User: The target is 5-carboxymethyl-2-hydroxymuconate isomerase from Bacteroidota.

Target sequence: MPHFIIDCSENVLRRRAADEIMQEVFDAALSTNLFTASEIKVRINPFTYYNNGNTLDDFIHVFSYIMEGRNDEQKANLSKVIVTQLNAVLPEVSVISINVMEFEKPNYFNKTMI

Starting nanobody, numbered sequentially along the chain: EVQLVESGGGVVQPGGSLRLSCAASGFTISKYSMYWYRQAAGIERELIATILVAGITNYVDSVKGRFTISRDNSENTMYLQMNSLRAEDTGLYYCARYTLSREKPVYWGQGTLVTVSS

Co-folded model of the target and the binder:
Amino acid sequence: MPHFIIDCSENVLRRRAADEIMQEVFDAALSTNLFTASEIKVRINPFTYYNNGNTLDDFIHVFSYIMEGRNDEQKANLSKVIVTQLNAVLPEVSVISINVMEFEKPNYFNKTMI
Amino acid sequence: EVQLVESGGGVVQPGGSLRLSCAASGFTISKYSMYWYRQAAGIERELIATILVAGITNYVDSVKGRFTISRDNSENTMYLQMNSLRAEDTGLYYCARYTLSREKPVYWGQGTLVTVSS
């Protein structure tokens, strides 16, 4: 059930293909042992229009949404592993960041729970 | 054409060591996260080790502390150092790279056999 949504400047996709970036984020998330492979969902949004600190420097930001119940060390490690992976994949991108937000368990529902 | 070729398997006594190699061609190994899997007879393939593009490694509990994944970018080759081998480590060992292709979601090698027996 974790979702990783990659927002980036569109020029990032000229450096590395979208499917490869998504795969490397998937692999990083899996490596944390927090999730099973079938749970992990990754997608990417390229932006034509953006302002990066009054520049057009490239950026990548990952919005991570996970089920509640992980501790601060687990969430910090997830953040560090994903950003470290993206820096290795795309070292020329100057702004790489992530946040981790949680679903409240009683408010989460999916098709398998019907 | 992407190809992965495993080697280094063999017969070894319990407590022994082996080093497996995964030679990659058709892509630069350091640009992709890479995996080692193993398969015992009658069982599904089991993921055992991962090396990320960043060099971060991960292991399943059953091999942690005994196995070490690494790569040599100049040789375009990934390795699995297996120490303190046990009978339950017997199986066919594969290296793998994932894709988002519906037709071929994983590149596999043909495997290298490890037999741990006295």
């Amino acid at each position: 059930m974790p979702h990783f949504i990659i927002d980036c400047s569109e020029n990032v996709l000229r450096r590395r293909a979208a499917d490869e970036i998504m795969q490397e984020v998937f692999d990083a998330a899996l490596s944390t042992n927090l999730f099973t492979a079938s749970e992990i969902k990754v997608r990417i949004n390229p932006f034509t229009y953006y302002n990066n600190g009054n520049t057009l420097d490239d950026f990548i930001h990952v919005f991570s949404y996970i089920m509640e119940g992980r501790n601060d060390e687990q969430k910090a490690n997830l953040s560090k592993v994903i950003v470290t992976q993206l820096n290795a994949v795309l070292p020329e991108v100057s702004v790489i960041s992530i946040n981790v937000m949680e679903f409240e368990k009683p408010n989460y529902f999916n098709k398998t729970m019907i | 054409e992407v190809q992965l070729v495993e080697s280094g398997g063999g017969v070894v006594q319990p407590g022994g060591s082996l080093r497996l190699s995964c030679a990659a061609s058709g892509f630069t190994i350091s640009k992709y996260s890479m995996y080692w899997y193993r398969q015992a007879a009658g069982i599904e393939r089991e993921l055992i080790a991962t090396i990320l593009v960043a060099g971060i490694t991960n292991y399943v509990d059953s091999v942690k502390g005994r196995f070490t994944i690494s790569r040599d970018n100049s040789e375009n080759t990934m390795y699995l150092q297996m120490n303190s081998l046990r009978a339950e480590d017997t199986g066919l060992y594969y290296c793998a790279r994932y894709t988002l292709s519906r037709e071929k979601p994983v590149y596999w090698g043909q495997g290298t056999l490890v037999t741990v027996s006295s």

Advisor: Every structure and every change in binding here comes from prediction, not measurement.

User: The binder's V53, in CDR2, rests against target E24, Q85, A88 and V89, and its backbone hydrogen-bonds to Q85. What does V to I at position 53 do to binding?

Advisor: It is predicted to weaken binding sharply, and the variant has no reliable bound arrangement. Isoleucine adds just one carbon, which suggests that valine already fills the space between these helical residues.

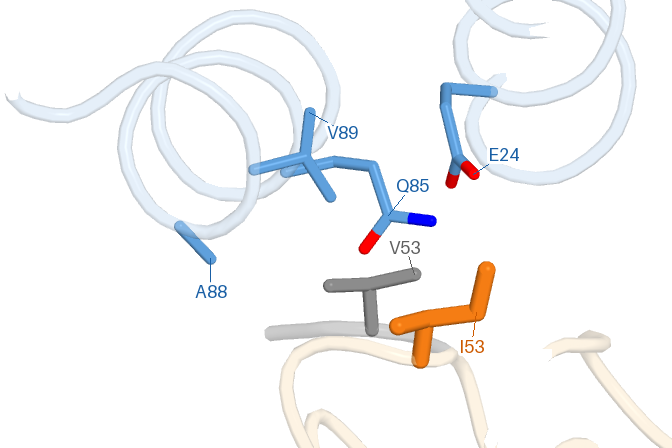
V to I at position 53, with the old side chain gray, the new one orange, and target E24, Q85, A88 and V89 blue. Each close-up shows one of several predicted models, with close polar atoms joined by dashes; a bond that most other predictions lack is treated as absent in the text.

User: The binder's I56, also in CDR2, lies against target V81 and T84. Is the effect of I to H at position 56 on affinity positive, negative, or null?

Advisor: Strongly negative in the prediction. Histidine loses both contacts and only grazes target S31. Its polar ring is probably a poor match for the nonpolar surface that isoleucine covers.

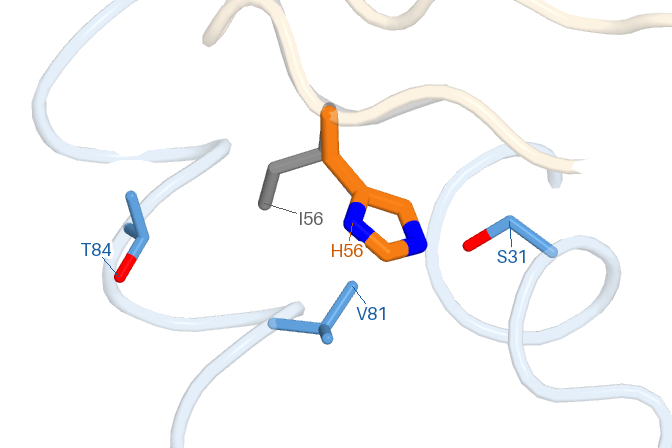
I to H at position 56, with target S31, V81 and T84.

User: In CDR2, the binder's L52 nestles among target D27, A28, S31 and Q85. With L to F at position 52, does the variant still hold onto the target as well as before?

Advisor: No, it is expected to hold on far less well. No convincing placement emerges, perhaps because a rigid aromatic ring is too bulky for the space leucine occupies.

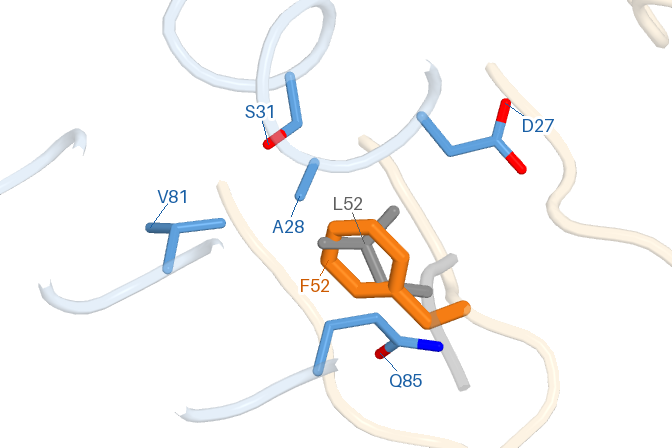
L to F at position 52, with target D27, A28, S31, V81 and Q85.

User: The binder's L100, in CDR3, touches target D19 and M22. Does L to F at position 100 lose or gain affinity relative to the baseline, still the starting design?

Advisor: It loses a great deal of predicted affinity. Phenylalanine keeps both contacts and adds a backbone hydrogen bond to target Q23, so the contacts do not explain the loss.

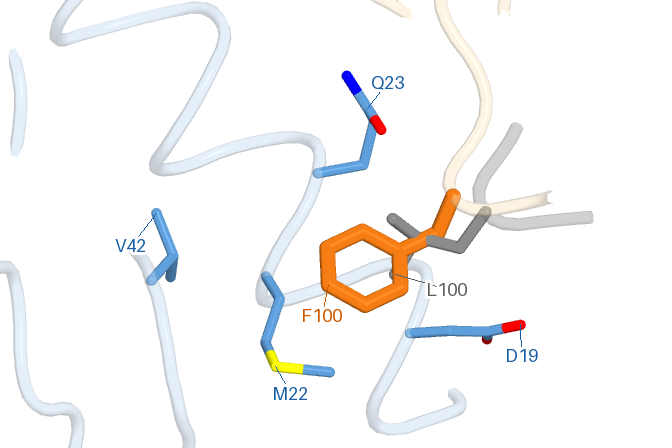
L to F at position 100, with target D19, M22, Q23 and V42.

User: Back to the binder's L52 and its contacts with target D27, A28, S31 and Q85. Gain, loss or no change from L to S at position 52?

Advisor: A predicted loss. Serine hydrogen-bonds to target Q85, but the binder shifts. Its Y32 leaves target E20 for R16, and its S33 loses a backbone hydrogen bond to target E24. Binder Y35 now touches target Q23, and binder N58 bonds to the backbone of target D27. These additions apparently cannot replace leucine's bulk, which may help seat the loop.

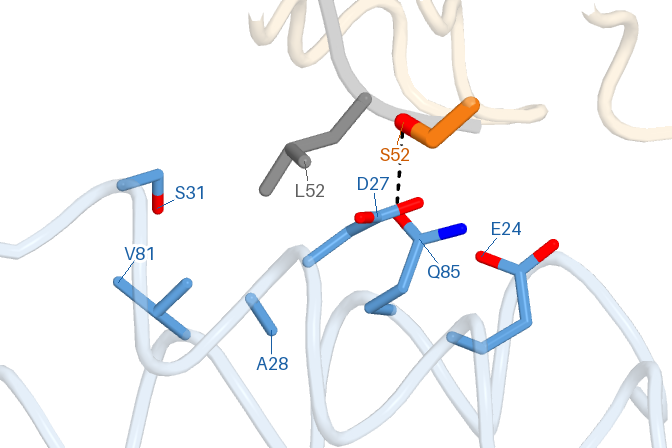
L to S at position 52, with target E24, D27, A28, S31, V81 and Q85.

User: What is the expected binding outcome of L to I at position 100, where the binder's leucine meets target D19 and M22?

Advisor: Probably diminished binding. Isoleucine gives up both contacts and only brushes target Q23. It is the same size as leucine, but branching nearer the backbone may point it away from that patch.

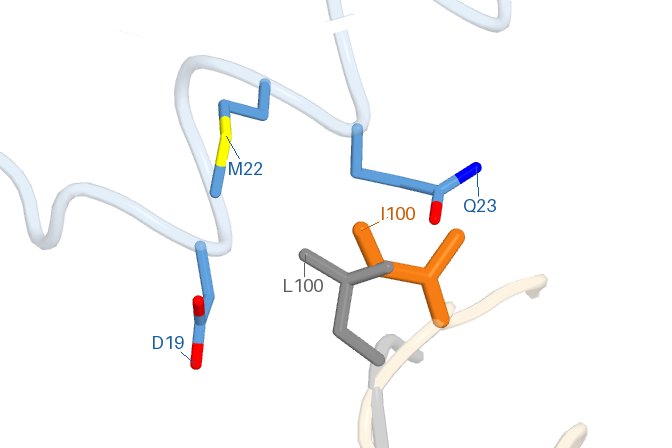
L to I at position 100, with target D19, M22 and Q23.

User: What does L to H at position 52 do to binding, given that the binder's leucine sits against target D27, A28, S31 and Q85?

Advisor: It greatly weakens predicted binding and leaves the binder's placement uncertain. With phenylalanine and serine also faring worse, the site seems to favor both the shape and the nonpolar character of leucine.

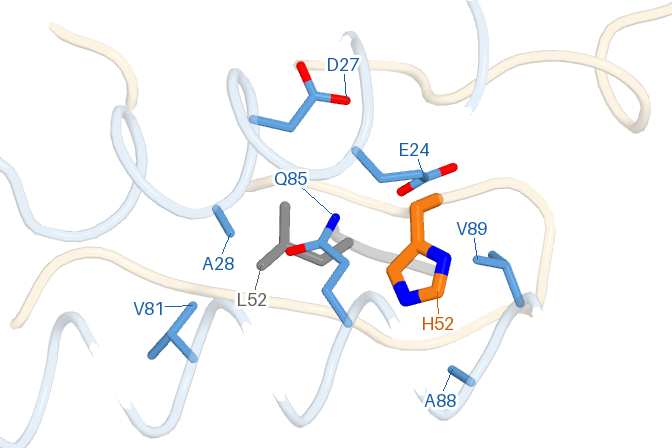
L to H at position 52, with target E24, D27, A28, V81, Q85, A88 and V89.

User: The binder's N58, in CDR2, touches target S31 and hydrogen-bonds to N33 in a target loop. Is the effect of N to K at position 58 positive, negative, or null?

Advisor: Negative for computed affinity. Lysine hardly engages either residue, and binder I56 loses contact with target T84. Asparagine's short amide probably suits this close polar contact better than a long, charged chain.

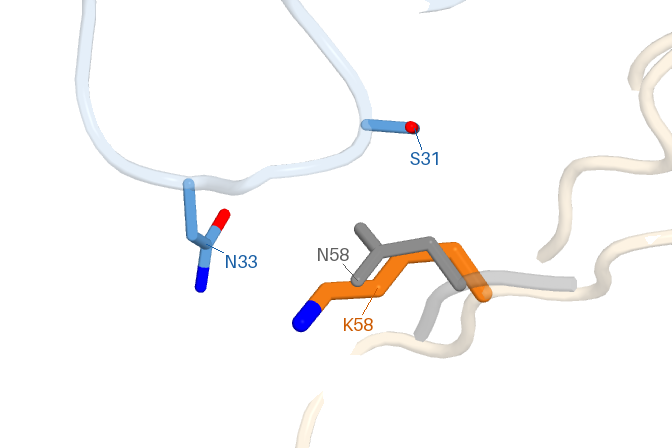
N to K at position 58, with target S31 and N33.

User: L to M at position 100 replaces the binder's leucine beside target D19 and M22. Does this variant hold on as well as before?

Advisor: No, it is predicted to hold on less well. Methionine keeps target D19 but trades M22 for Q23. Its flexible chain may fit the helix surface less snugly than leucine does.

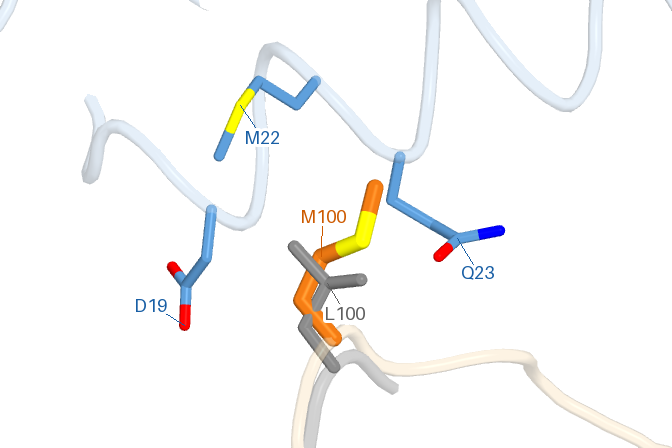
L to M at position 100, with target D19, M22 and Q23.

User: Take I to L at position 56, where the binder's isoleucine covers target V81 and T84. Could you tell me whether it loses or gains affinity relative to the baseline?

Advisor: It loses predicted affinity heavily, with no dependable bound structure. Since both leucine and histidine fare badly, the patch probably depends on isoleucine's particular branching as well as its oily surface.

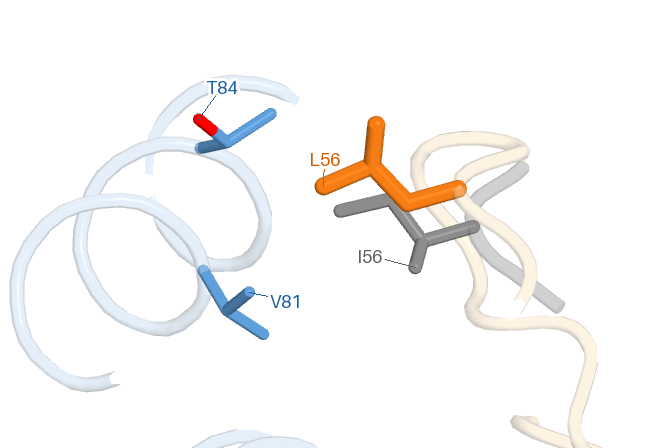
I to L at position 56, with target V81 and T84.

User: The binder's Y98, in CDR3, leans on target Q23. Gain, loss or no change from Y to N at position 98?

Advisor: A predicted gain, and this variant becomes the baseline. Asparagine exchanges the contact with target Q23 for a hydrogen bond to D27. The benefit may come from offering that acidic side chain a donor, from removing a bulky ring, or from both.

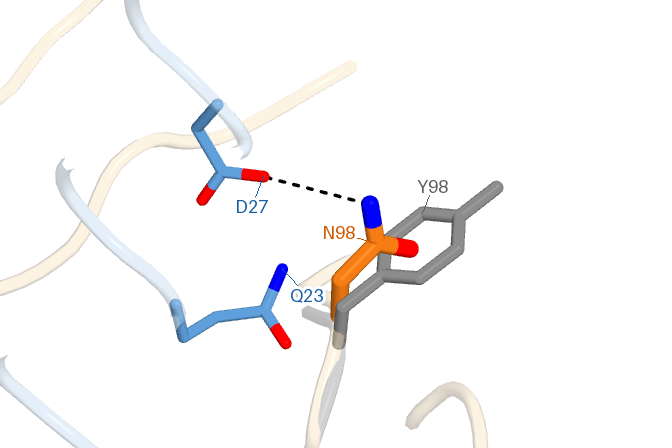
Y to N at position 98, with target Q23 and D27.

User: In CDR1, the binder's S33 hydrogen-bonds to target E24 and Q85, adds a backbone bond to E24, and touches D27. What is the expected binding outcome of S to R at position 33?

Advisor: Probably much diminished binding, and no trustworthy arrangement is found. Despite the acidic target residues nearby, arginine is likely too large for a spot where serine makes short hydrogen bonds.

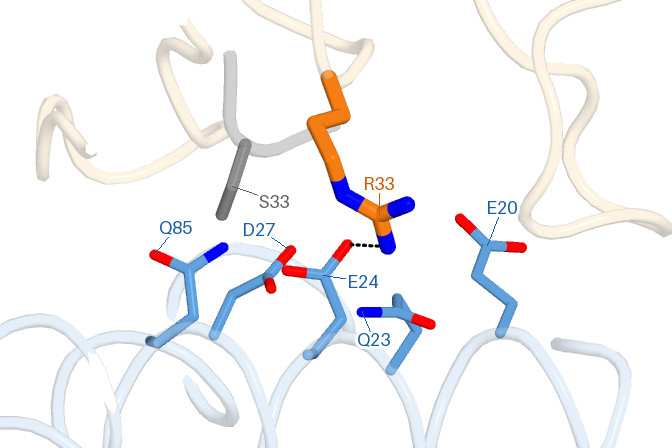
S to R at position 33, with target E20, Q23, E24, D27 and Q85.

User: The binder's V53 fits against target E24, Q85, A88 and V89. What does V to R at position 53 do to binding?

Advisor: It severely weakens modelled binding, leaving no clear docking position. Arginine could in principle pair with target E24, but as with isoleucine, there seems to be too little room for more than valine.

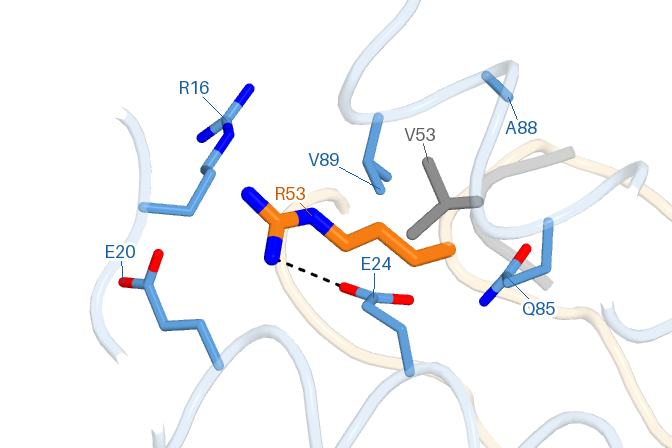
V to R at position 53, with target R16, E20, E24, Q85, A88 and V89.

User: In the baseline carrying N98, the binder's L100 rests on target D19. Is the effect of L to I at position 100 positive, negative, or null here?

Advisor: Negative again for predicted affinity. Isoleucine just skims target Q23. Binder V53 also loses target E24, binder I56 loses target T84, and binder N98 loses its hydrogen bond to target D27. The altered branching may disturb the fit well beyond its own loop.

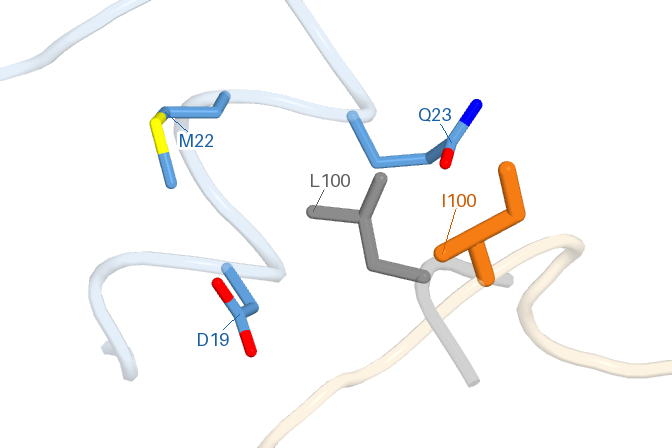
L to I at position 100 in the N98 baseline, with target D19, M22 and Q23.

User: The binder's Y32, in CDR1, lies along target E20 and hydrogen-bonds to it. With Y to K at position 32, does the variant hold on as well as before?

Advisor: No, its predicted hold is weaker. Lysine makes only glancing contact with target E20 and E24. Binder K31 loses its backbone hydrogen bond to target R16, although binder Y59 gains one to target N33. A positive charge that forms no salt bridge seems a poor substitute for tyrosine's ring and hydroxyl.

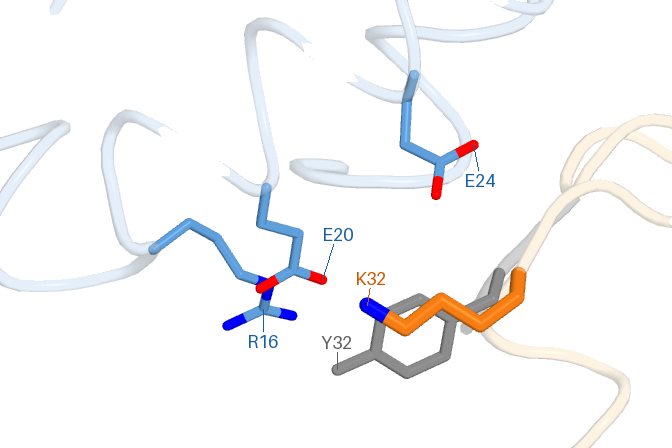
Y to K at position 32, with target R16, E20 and E24.

User: The binder's A54, in CDR2, touches target T84, and its backbone bonds to target Q85. Does A to Y at position 54 lose or gain affinity relative to the baseline?

Advisor: It loses a lot of computed affinity, and the binder cannot be placed with confidence. The loop runs close to the target helix here, so a large ring would probably push the two apart.

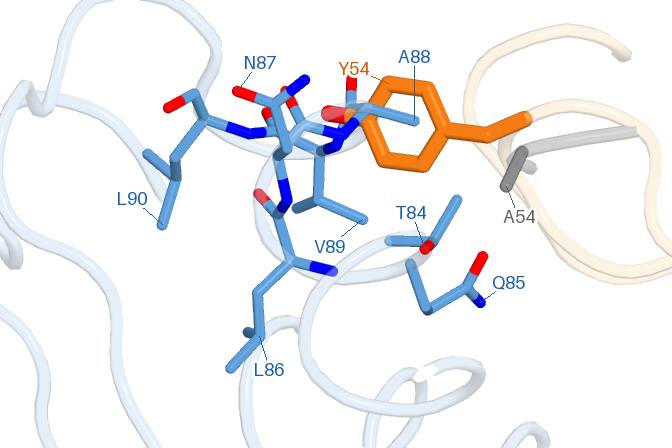
A to Y at position 54, overlaid on the baseline's pose, with target T84, Q85, L86, N87, A88, V89 and L90.

User: The binder's Y35, in CDR1, presses against target D27 and hydrogen-bonds to it. Gain, loss or no change from Y to K at position 35?

Advisor: A large predicted gain, so this swap joins N98 in the baseline. Lysine forms a salt bridge with target D27, while binder N98 loses its hydrogen bond to that residue. A well-placed charge pair probably more than repays the neutral hydrogen bonds it replaces.

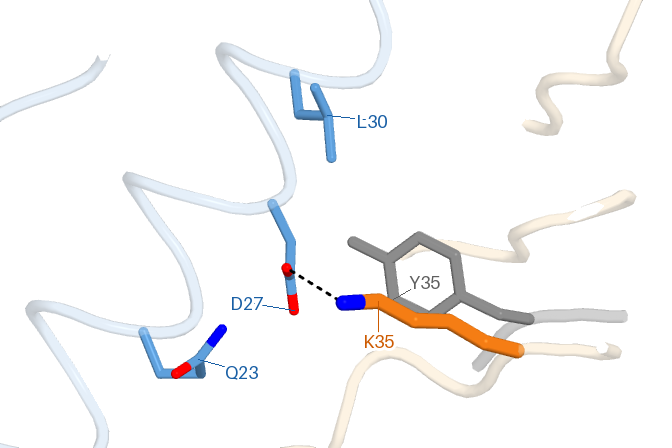
Y to K at position 35, with target Q23, D27 and L30.

User: With K35 in place, the binder's N98 only grazes target Q23. What is the expected binding outcome of N to H at position 98?

Advisor: Probably unchanged binding, so the baseline keeps asparagine. Histidine has the same faint contact with target Q23. Position 98 may contribute little directly once binder K35 pairs with target D27.

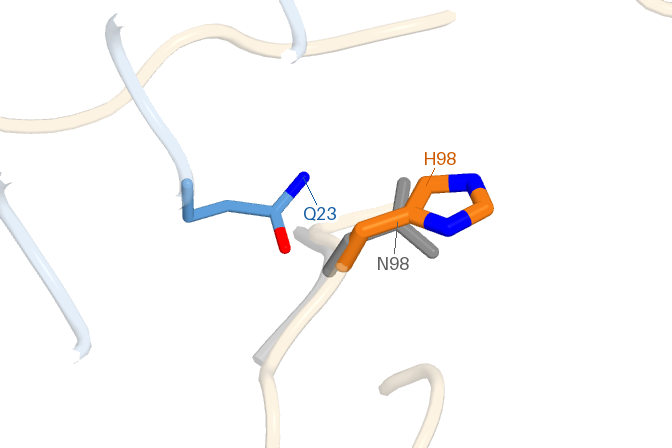
N to H at position 98, with target Q23.

User: Which design comes out best overall?

Advisor: The one combining Y to K at position 35 with Y to N at position 98. It is predicted to bind far better than the start, with a confidently modelled interface.

Final sequence: EVQLVESGGGVVQPGGSLRLSCAASGFTISKYSMKWYRQAAGIERELIATILVAGITNYVDSVKGRFTISRDNSENTMYLQMNSLRAEDTGLYYCARNTLSREKPVYWGQGTLVTVSS

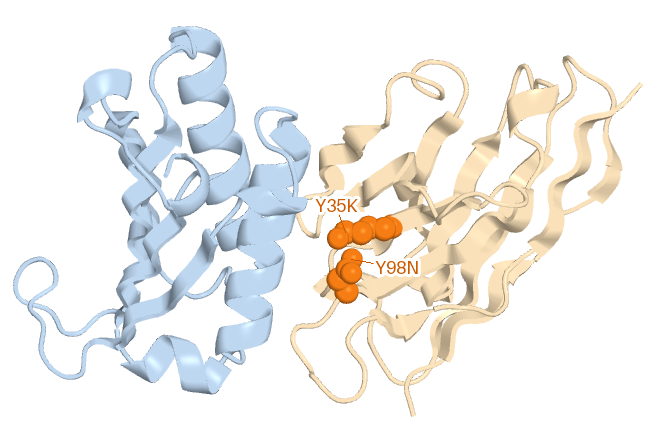
The whole final complex, with the target pale blue, the binder pale orange, and the changed binder side chains K35 and N98 as orange spheres.

User: What does this target want from a binder?

Advisor: The predictions favor lysine at binder position 35 to pair with target D27, and asparagine or histidine at 98 alongside it. The other polar contacts come from binder Y32 on target E20, a small binder S33 bonding to target E24 and Q85, binder N58 reaching target N33, and the backbone of binder K31 meeting target R16.

Against the target's helices, they favor closely fitted nonpolar side chains on the binder: L52, V53, A54 and I56 in CDR2, plus L100 beside target D19 and M22.

They disfavor extra bulk at binder positions 33, 52, 53 and 54, shrinking 52 to serine, and even similar nonpolar replacements at 53, 56 and 100. Nor do they favor adding positive charge freely to face this acidic surface: among the swaps tried, it helps only at 35, where it forms a salt bridge.